Tuning a nanobody against a SnoaL-like protein

Target, a SnoaL-like domain-containing protein from the Terrabacteria group: MQEMTELKTVMTGFYDALSSGDEAFMDALICRHAGVLGIGTDPDEWWEGHATLRSKMKTQMAEMGGSVRIVGSDPRAYAEGSVGWVADRPRFRLDDGTESPIRLTATFHKEQDAWKLVQFHVSVGVPNEELIGKELTV

Starting nanobody: QVQLAESGGGLVQPGGSLRLSCSASGGDFNFGLMGWYRQAPGKQRELVASIFTVWVEITNYADSVKGRFTISRDNVEKRVYLEMNNLKPEDTAVYYCNAPRNNVEYWGQGTQVTVSS

A model of the two together, with the target as the first chain:
């Protein structure tokens, strides 16, 4: 297992594509294997497969409207053979400077000298005591 | 073609409450960022509150309305609300709903809020 600086650059590209609406970059990044999966923070955000994930990412880029950016923090990136993984706490930043962090993990497969996104999962941190006694969904 | 529409304005006495609603019609209404602005006579339009709901919810309020106004969103009905409590004469203005999508900003026609004795 070794640090993989190239995957840090790939993650910056992912954030930039989401922020700017770069559909071509996003489409090329997403692995075409049927096992591709994206997991958002909402219970309905469990997106299986290349076509679904591409479509949902396109919708999210449009919803951000060019007024909201995702800014990386200090991504931790490692690889073993053709498999790579990244963890980061990027921030959503509005034009007025208001920010909110999320937690992100992503996995990659190296195909023909390019890293392809296989899976990502995002969450928000909530103190455990705030969840006691509440109805939870997944 | 998307069109935004505000409702819920009116005349109210100081200390009173109103609830503004913003809805959209004409097409696929999916906005990640929506906001309320207001413009009083002779003044520039100013942000009152905004709500962003892609993966996270981020709300922002003008200092003059913090603790009195609450922005919220109904994802099923595709509506954004501004609950205004403890209204003051200085809150008198035309209130506008705003939403950007694909680098284009959409605005409603406005709803009048008047706070007067």
């Amino acid at each position: 297992m070794q640090e993989m600086t190239e995957l840090k650059t790939v993650m910056t590209g992912f954030y930039d594509a989401l922020s700017s609406g770069d559909e071509a970059f996003m489409d090329a990044l997403i692995c075409r294997h049927a096992g591709v999966l994206g997991i958002g923070t909402d219970p309905d955000e469990w997106w299986e497969g290349h076509a679904t994930l591409r479509s949902k990412m396109k919708t999210q880029m449009a919803e951000m409207g060019g007024s909201v950016r995702i800014v990386g923090s200090d991504p931790r990136a490692y690889a073993e053979g053709s498999v790579g993984w990244v963890a980061d706490r990027p921030r959503f930043r509005l034009d007025d400077g208001t920010e909110s962090p999320i937690r992100l993990t992503a996995t990659f497969h190296k195909e023909q000298d390019a890293w392809k996104l296989v899976q990502f999962h995002v969450s928000v941190g909530v103190p455990n005591e705030e969840l006691i006694g509440k109805e939870l969904t997944v | 073609q998307v069109q935004l529409a505000e409702s819920g304005g009116g005349l109210v006495q100081p200390g009173g409450s109103l609830r503004l609603s913003c809805s959209a019609s004409g097409g696929d209404f999916n906005f990640g960022l929506m906001g309320w602005y207001r413009q009083a006579p002779g003044k520039q339009r100013e942000l009152v509150a905004s709500i962003f709901t892609v993966w996270v919810e981020i709300t922002n309020y003008a200092d003059s309305v913090k603790g009195r106004f609450t922005i919220s969103r109904d994802n099923v009905e595709k509506r954004v609300y501004l609950e205004m409590n403890n209204l003051k004469p200085e809150d008198t203005a035309v209130y506008y709903c705003n939403a950007p999508r694909n680098n284009v900003e959409y605005w409603g026609q406005g709803t009048q809020v008047t706070v007067s004795s």

The site combines a helical stretch of the target (M57 to M64), the loop after it, and strands bearing F92, I102's neighbor S100, F120 and V122. The binder's CDR2 sits among largely hydrophobic side chains, while CDR1 and CDR3 meet target residues A62 to V68. Residues are numbered sequentially along each chain, not by an antibody scheme.

All structures and outcomes here come from computation, with nothing measured in an assay. Each variant is compared with the parent, the best design so far.

1. Binder N30 rests against target E63, and binder G32 forms a backbone-to-backbone hydrogen bond with it. Is N30F/G32V predicted to bind more strongly? Prediction: no, more weakly. The model cannot place this variant reliably. Added bulk may crowd the approach to E63, though either edit could be responsible.

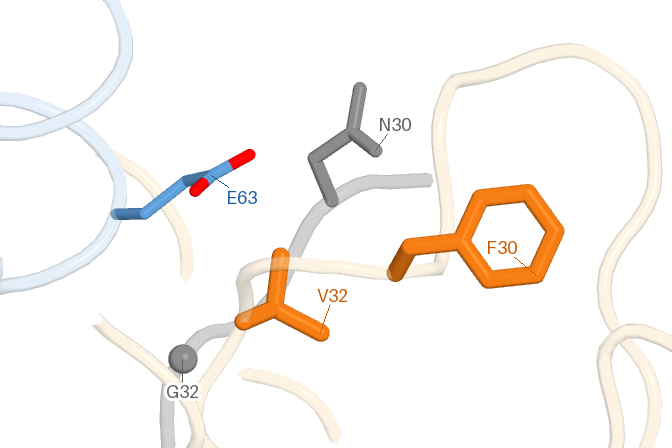
N30F/G32V near target E63, with old side chains in gray, new ones in orange and target residues in blue. Each close-up shows one of several predicted models, with close polar atoms joined by dashes; a bond that most other predictions lack is treated as absent in the text.

2. Binder L33 contacts target V68, and binder I58 lies against target T98 and S100. If only predicted improvements are kept, does L33K/I58L qualify? Prediction: it doesn't; binding goes down. No dependable pose emerges. Lysine's charge may suit the nonpolar V68 poorly, but the reshaping at 58 could also matter.

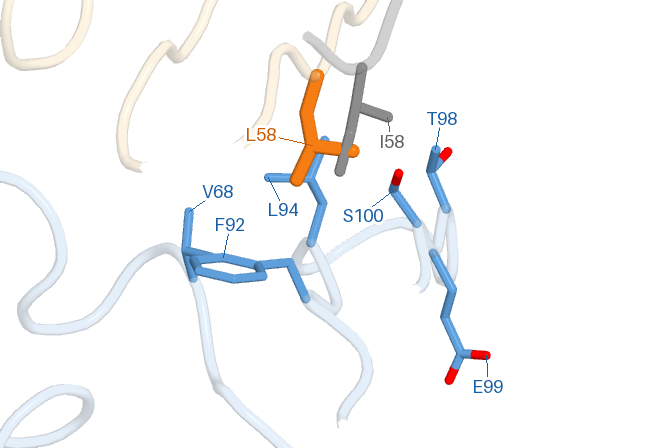
I58L with target V68, F92, L94, T98 and S100.

3. Binder F52 nestles among target M64, V68, F92 and L94, while binder V54 grazes target Q60, E63 and F92. Would F52D/V54I compromise modelled binding? Prediction: yes, severely. The pose is uncertain, but burying aspartate's charge in a hydrophobic patch is a plausible cause.

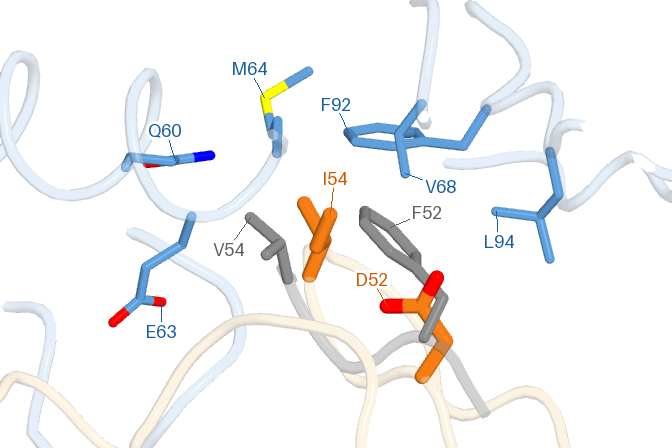
F52D/V54I with target Q60, E63, M64, V68, F92 and L94.

4. Binder N30 leans on target E63, and binder V54 makes only glancing contacts. What is the likely effect of N30P/V54G? Prediction: a gain in binding, and this variant becomes the parent. P30 contacts target A62 and E63. Binder W55 reaches target W47, and binder I58 reaches target F92 and L94, although the hydrogen bonds from binder G32 and W55 to target E63 and Q60 disappear. Glycine may let CDR2 settle differently, but its share cannot be separated from proline's.

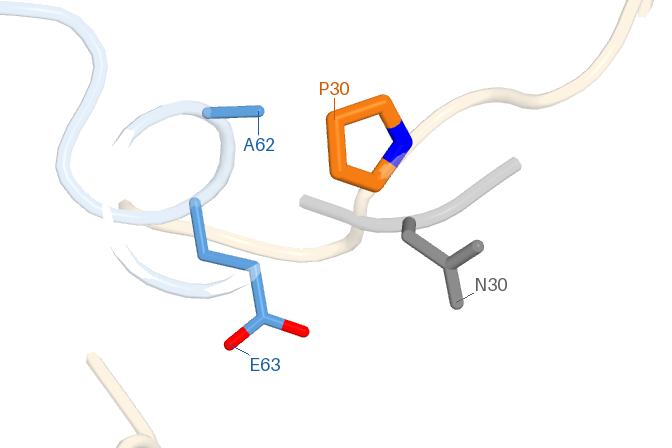
N30P with target A62 and E63.

5. Binder P30 sits against target A62 and E63, and binder G32 now just brushes E63. How does P30I/G32D compare with the parent? Prediction: it binds far worse. No trustworthy pose results. Aspartate beside the acidic E63 could be repelled, and losing proline may also alter the loop.

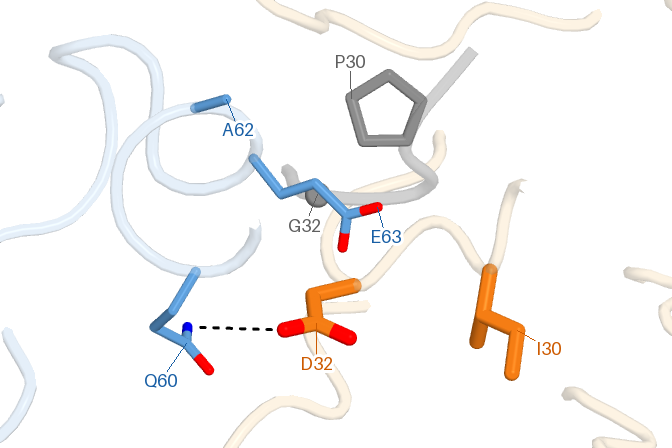
P30I/G32D with target Q60, A62 and E63.

6. Binder V56 contacts target F92, S100, I102 and V124, and binder P100 rests on target S67. Is V56T/P100E expected to be a weaker binder? Prediction: no, binding is about unchanged, and the parent stays. T56 hydrogen-bonds to target S100 but leaves V124, while E100 hydrogen-bonds to target S67. CDR3 gains contact with target A62 as CDR1 loses packing, so the changes may cancel.

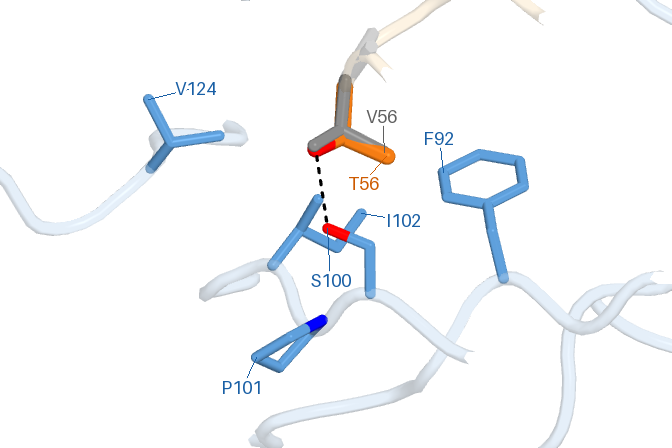
V56T with target F92, S100, I102 and V124.

7. Binder T53 skims target E63, while binder W55 fills a pocket of target L18, W47, M57, F92, I102, F120 and V122. Is T53Q/W55T predicted to bind more strongly? Prediction: no, much more weakly. The model finds no convincing placement. Threonine would probably leave most of that pocket empty.

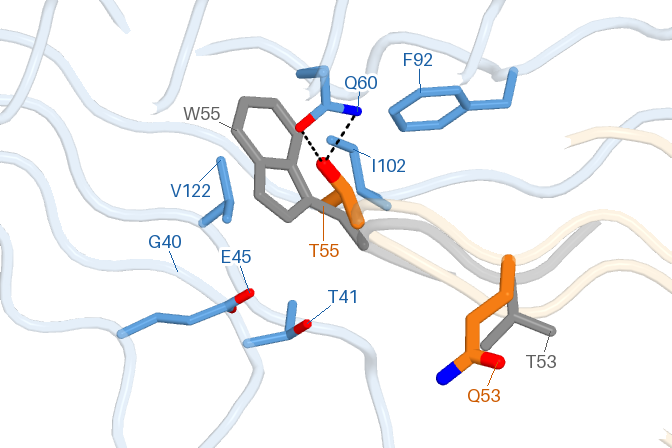
T53Q/W55T with target T41, Q60, F92, I102 and V122.

8. Binder G32 and R101 lightly touch target E63 and G65, respectively. Does G32A/R101P qualify as a predicted improvement? Prediction: it doesn't; binding drops sharply. The pose is unresolved, and such faint contacts do not explain the loss. Both edits restrict backbone freedom, which could distort the loops.

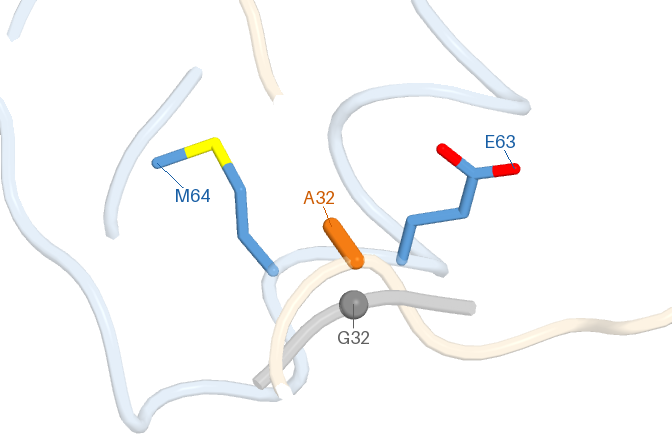
G32A with target E63 and M64.

9. Binder P30 contacts target A62 and E63, while binder R101 hardly meets target G65. Would P30T/R101Y compromise modelled binding? Prediction: no, it strengthens it greatly, making this the new parent. Y101 lies against target A62 and E63 as T30 draws back, and binder G32 regains its backbone bond to E63. The ring may cover the helix end well, although both edits could contribute.

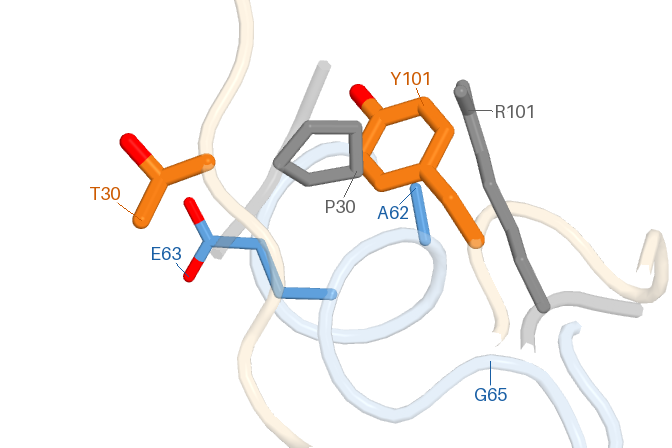
P30T/R101Y with target A62, E63 and G65.

10. Binder F52 contacts target M64, V68 and F92, and binder T59 grazes target T98. What is the likely effect of F52Y/T59L? Prediction: a gain in binding, so both edits carry forward. Y52 keeps M64 and V68 but leaves F92, and L59 remains peripheral. Binder W55 trades packing on target G40 and T41 and a hydrogen bond to E45 for packing on L18 and Q60 and a hydrogen bond to Q60. That reseating may explain the gain.

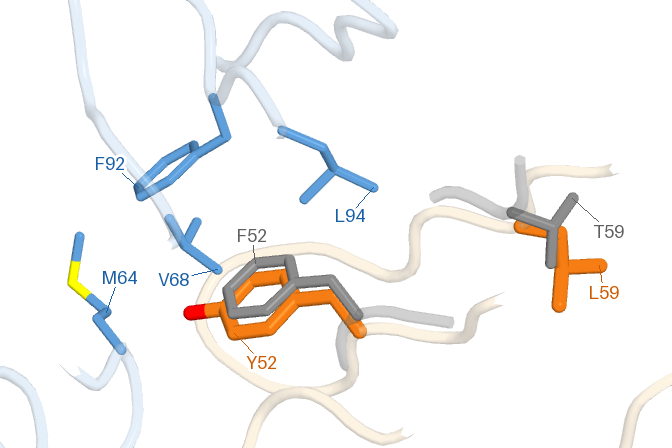
F52Y/T59L with target M64, V68, F92 and L94.

11. Binder Y52 covers target M64 and V68, and binder L59 brushes target T98. How does Y52K/L59F compare with the parent? Prediction: it binds far worse. F59 stays peripheral, while K52 lies among target V68, F92 and L94, probably a poor home for a charge. Binder G32, W55 and N60 lose their respective hydrogen bonds to target E63, Q60 and T98.

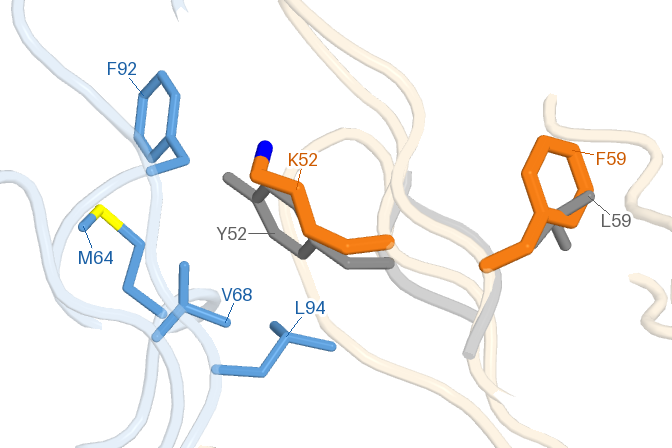
Y52K/L59F with target M64, V68, F92 and L94.

12. Binder T30 skims target E63, and binder N103 hydrogen-bonds to the backbone of target S20, G65 and G66. Is T30N/N103R expected to be a weaker binder? Prediction: no, it is comparable, and the parent stands. N30 is just as marginal, and R103 keeps the S20 and G65 bonds. The G65 bond joins two backbones, which may explain the tolerance for another side chain.

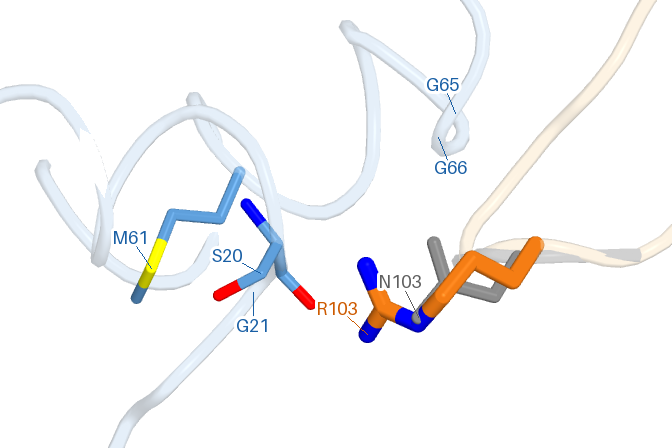
N103R with target S20, G65 and G66.

13. Binder L33 meets target V68, and binder Y101 covers target A62 and E63. Is L33I/Y101L predicted to bind more strongly? Prediction: no, far more weakly. I33 still contacts V68, but L101 only grazes target A62 and G65, and binder W55 loses its bond to target Q60. Leucine seems a poor substitute for the broad ring.

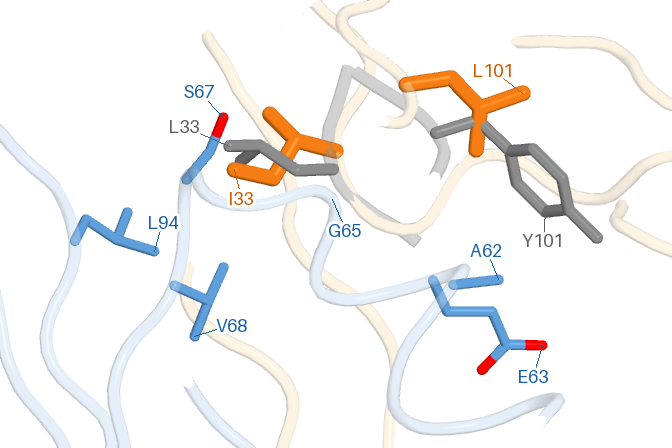
L33I/Y101L with target A62, E63, G65 and V68.

14. Binder Y52 rests on target M64 and V68, and binder W55 occupies the pocket, hydrogen-bonding to target T41 and Q60. Does Y52M/W55L qualify as a predicted improvement? Prediction: it doesn't; binding falls steeply. No reliable pose is found. Both replacements are hydrophobic, so ring size and shape, and perhaps tryptophan's hydrogen-bond donor, seem to matter too.

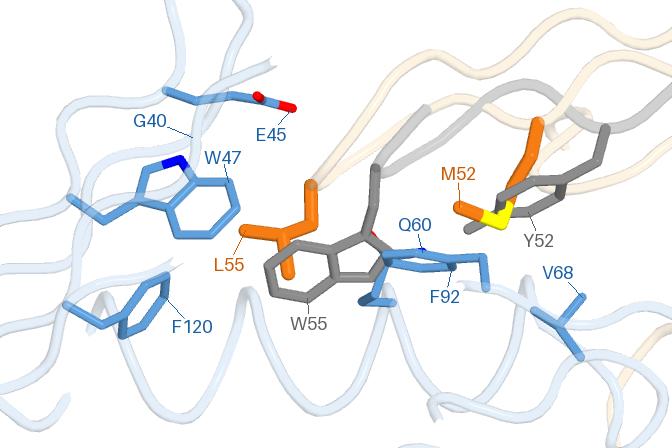
Y52M/W55L with target W47, Q60, V68, F92 and F120.

15. Binder V56 contacts target F92, S100 and I102, and binder V104 brushes target G65. Would V56I/V104T compromise modelled binding? Prediction: no, binding is intact but no better, so the parent remains. Both new residues keep the same partners. As with threonine earlier, position 56 appears to accept another beta-branched side chain.

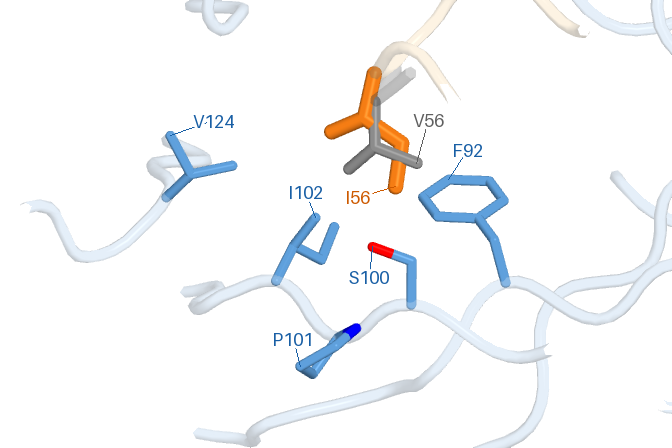
V56I with target F92, S100 and I102.

16. Binder G32 bonds to the backbone of target E63, and binder Y101 lies over target A62 and E63. What is the likely effect of G32Y/Y101V? Prediction: a loss in binding. Y32 packs against and hydrogen-bonds to E63, and its CDR1 neighbors gain contacts there too. But V101 hardly reaches the helix, and binder W55 loses target L18 and its Q60 bond, which may outweigh those gains.

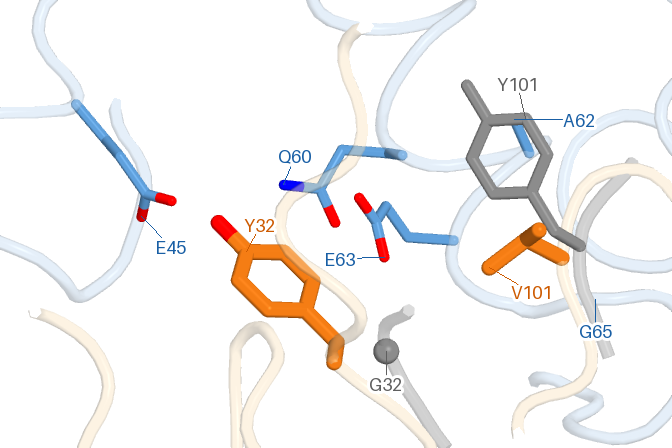
G32Y/Y101V with target Q60, A62, E63 and G65.

17. Binder G32 and Y101 both engage target E63, with Y101 also on A62. How does G32L/Y101G compare with the parent? Prediction: it binds much worse. The model settles on no credible pose. Glycine removes the ring that covered the helix end, and leucine may crowd CDR1.

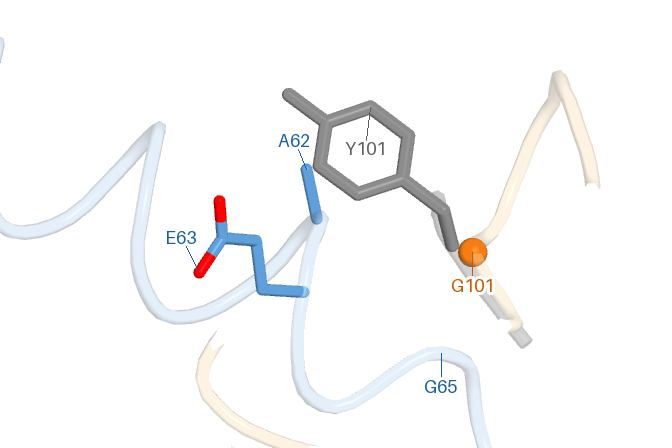
Y101G with target A62, E63 and G65.

18. Binder Y101 spans target A62 and E63, while binder E105 just reaches target S67. Is Y101I/E105I expected to be a weaker binder? Prediction: yes, much weaker. I101 holds only A62, and I105 makes no lasting contact. Binder G32, W55 and N60 each lose a hydrogen bond to the target, suggesting that the ring helps position the wider interface.

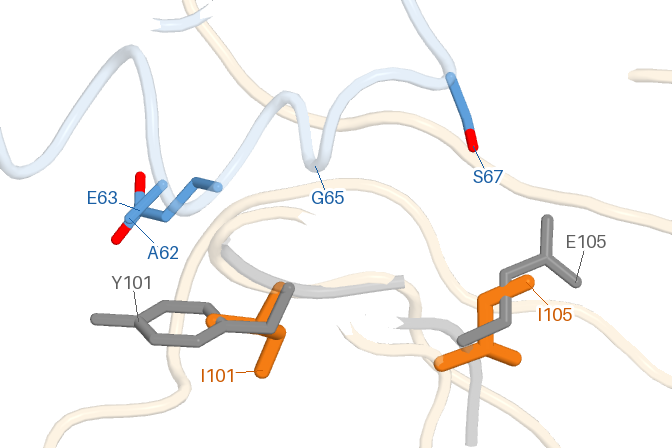
Y101I/E105I with target A62, E63, G65 and S67.

The best design overall is variant 10, which carries N30T/F52Y/V54G/T59L/R101Y. It is predicted to bind far better than the starting nanobody, with a confidently modelled interface.

Final sequence: QVQLAESGGGLVQPGGSLRLSCSASGGDFTFGLMGWYRQAPGKQRELVASIYTGWVEILNYADSVKGRFTISRDNVEKRVYLEMNNLKPEDTAVYYCNAPYNNVEYWGQGTQVTVSS

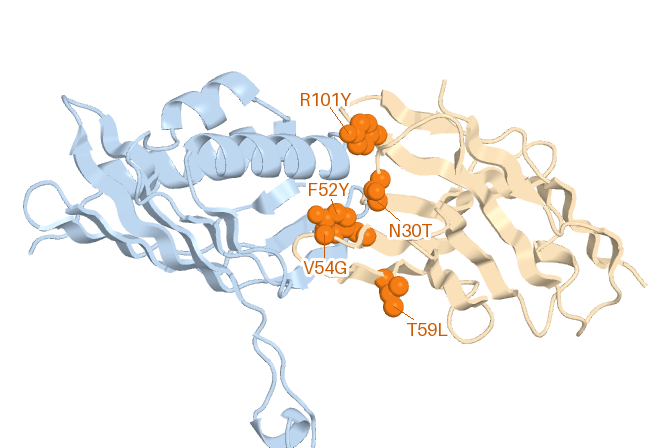
The whole final complex, with the target in pale blue, the binder in pale orange and side chains that differ from the start as orange spheres.

What does this target want? Every edit came paired with another, so these preferences are inferences. The predictions favor three aromatic binder residues: W55 in the pocket of target L18, M57, F92, F120 and V122, Y52 over target M64 and V68, and Y101 across target A62 and E63. Binder L33 and I58 add hydrophobic packing, alongside a beta-branched residue at 56. Hydrogen bonds secure the edges, from binder G32, N102 and N103 to the target backbone at E63, A62 and G65, and from binder N60 to target D96 and T98.

The predictions also favor keeping glycine at binder position 32 and retaining G54, while positions 30, 100, 103 and 104 appear to allow some variation. They argue against charges at 52 or 33, smaller side chains at 55, and aliphatic residues or glycine in place of Y101.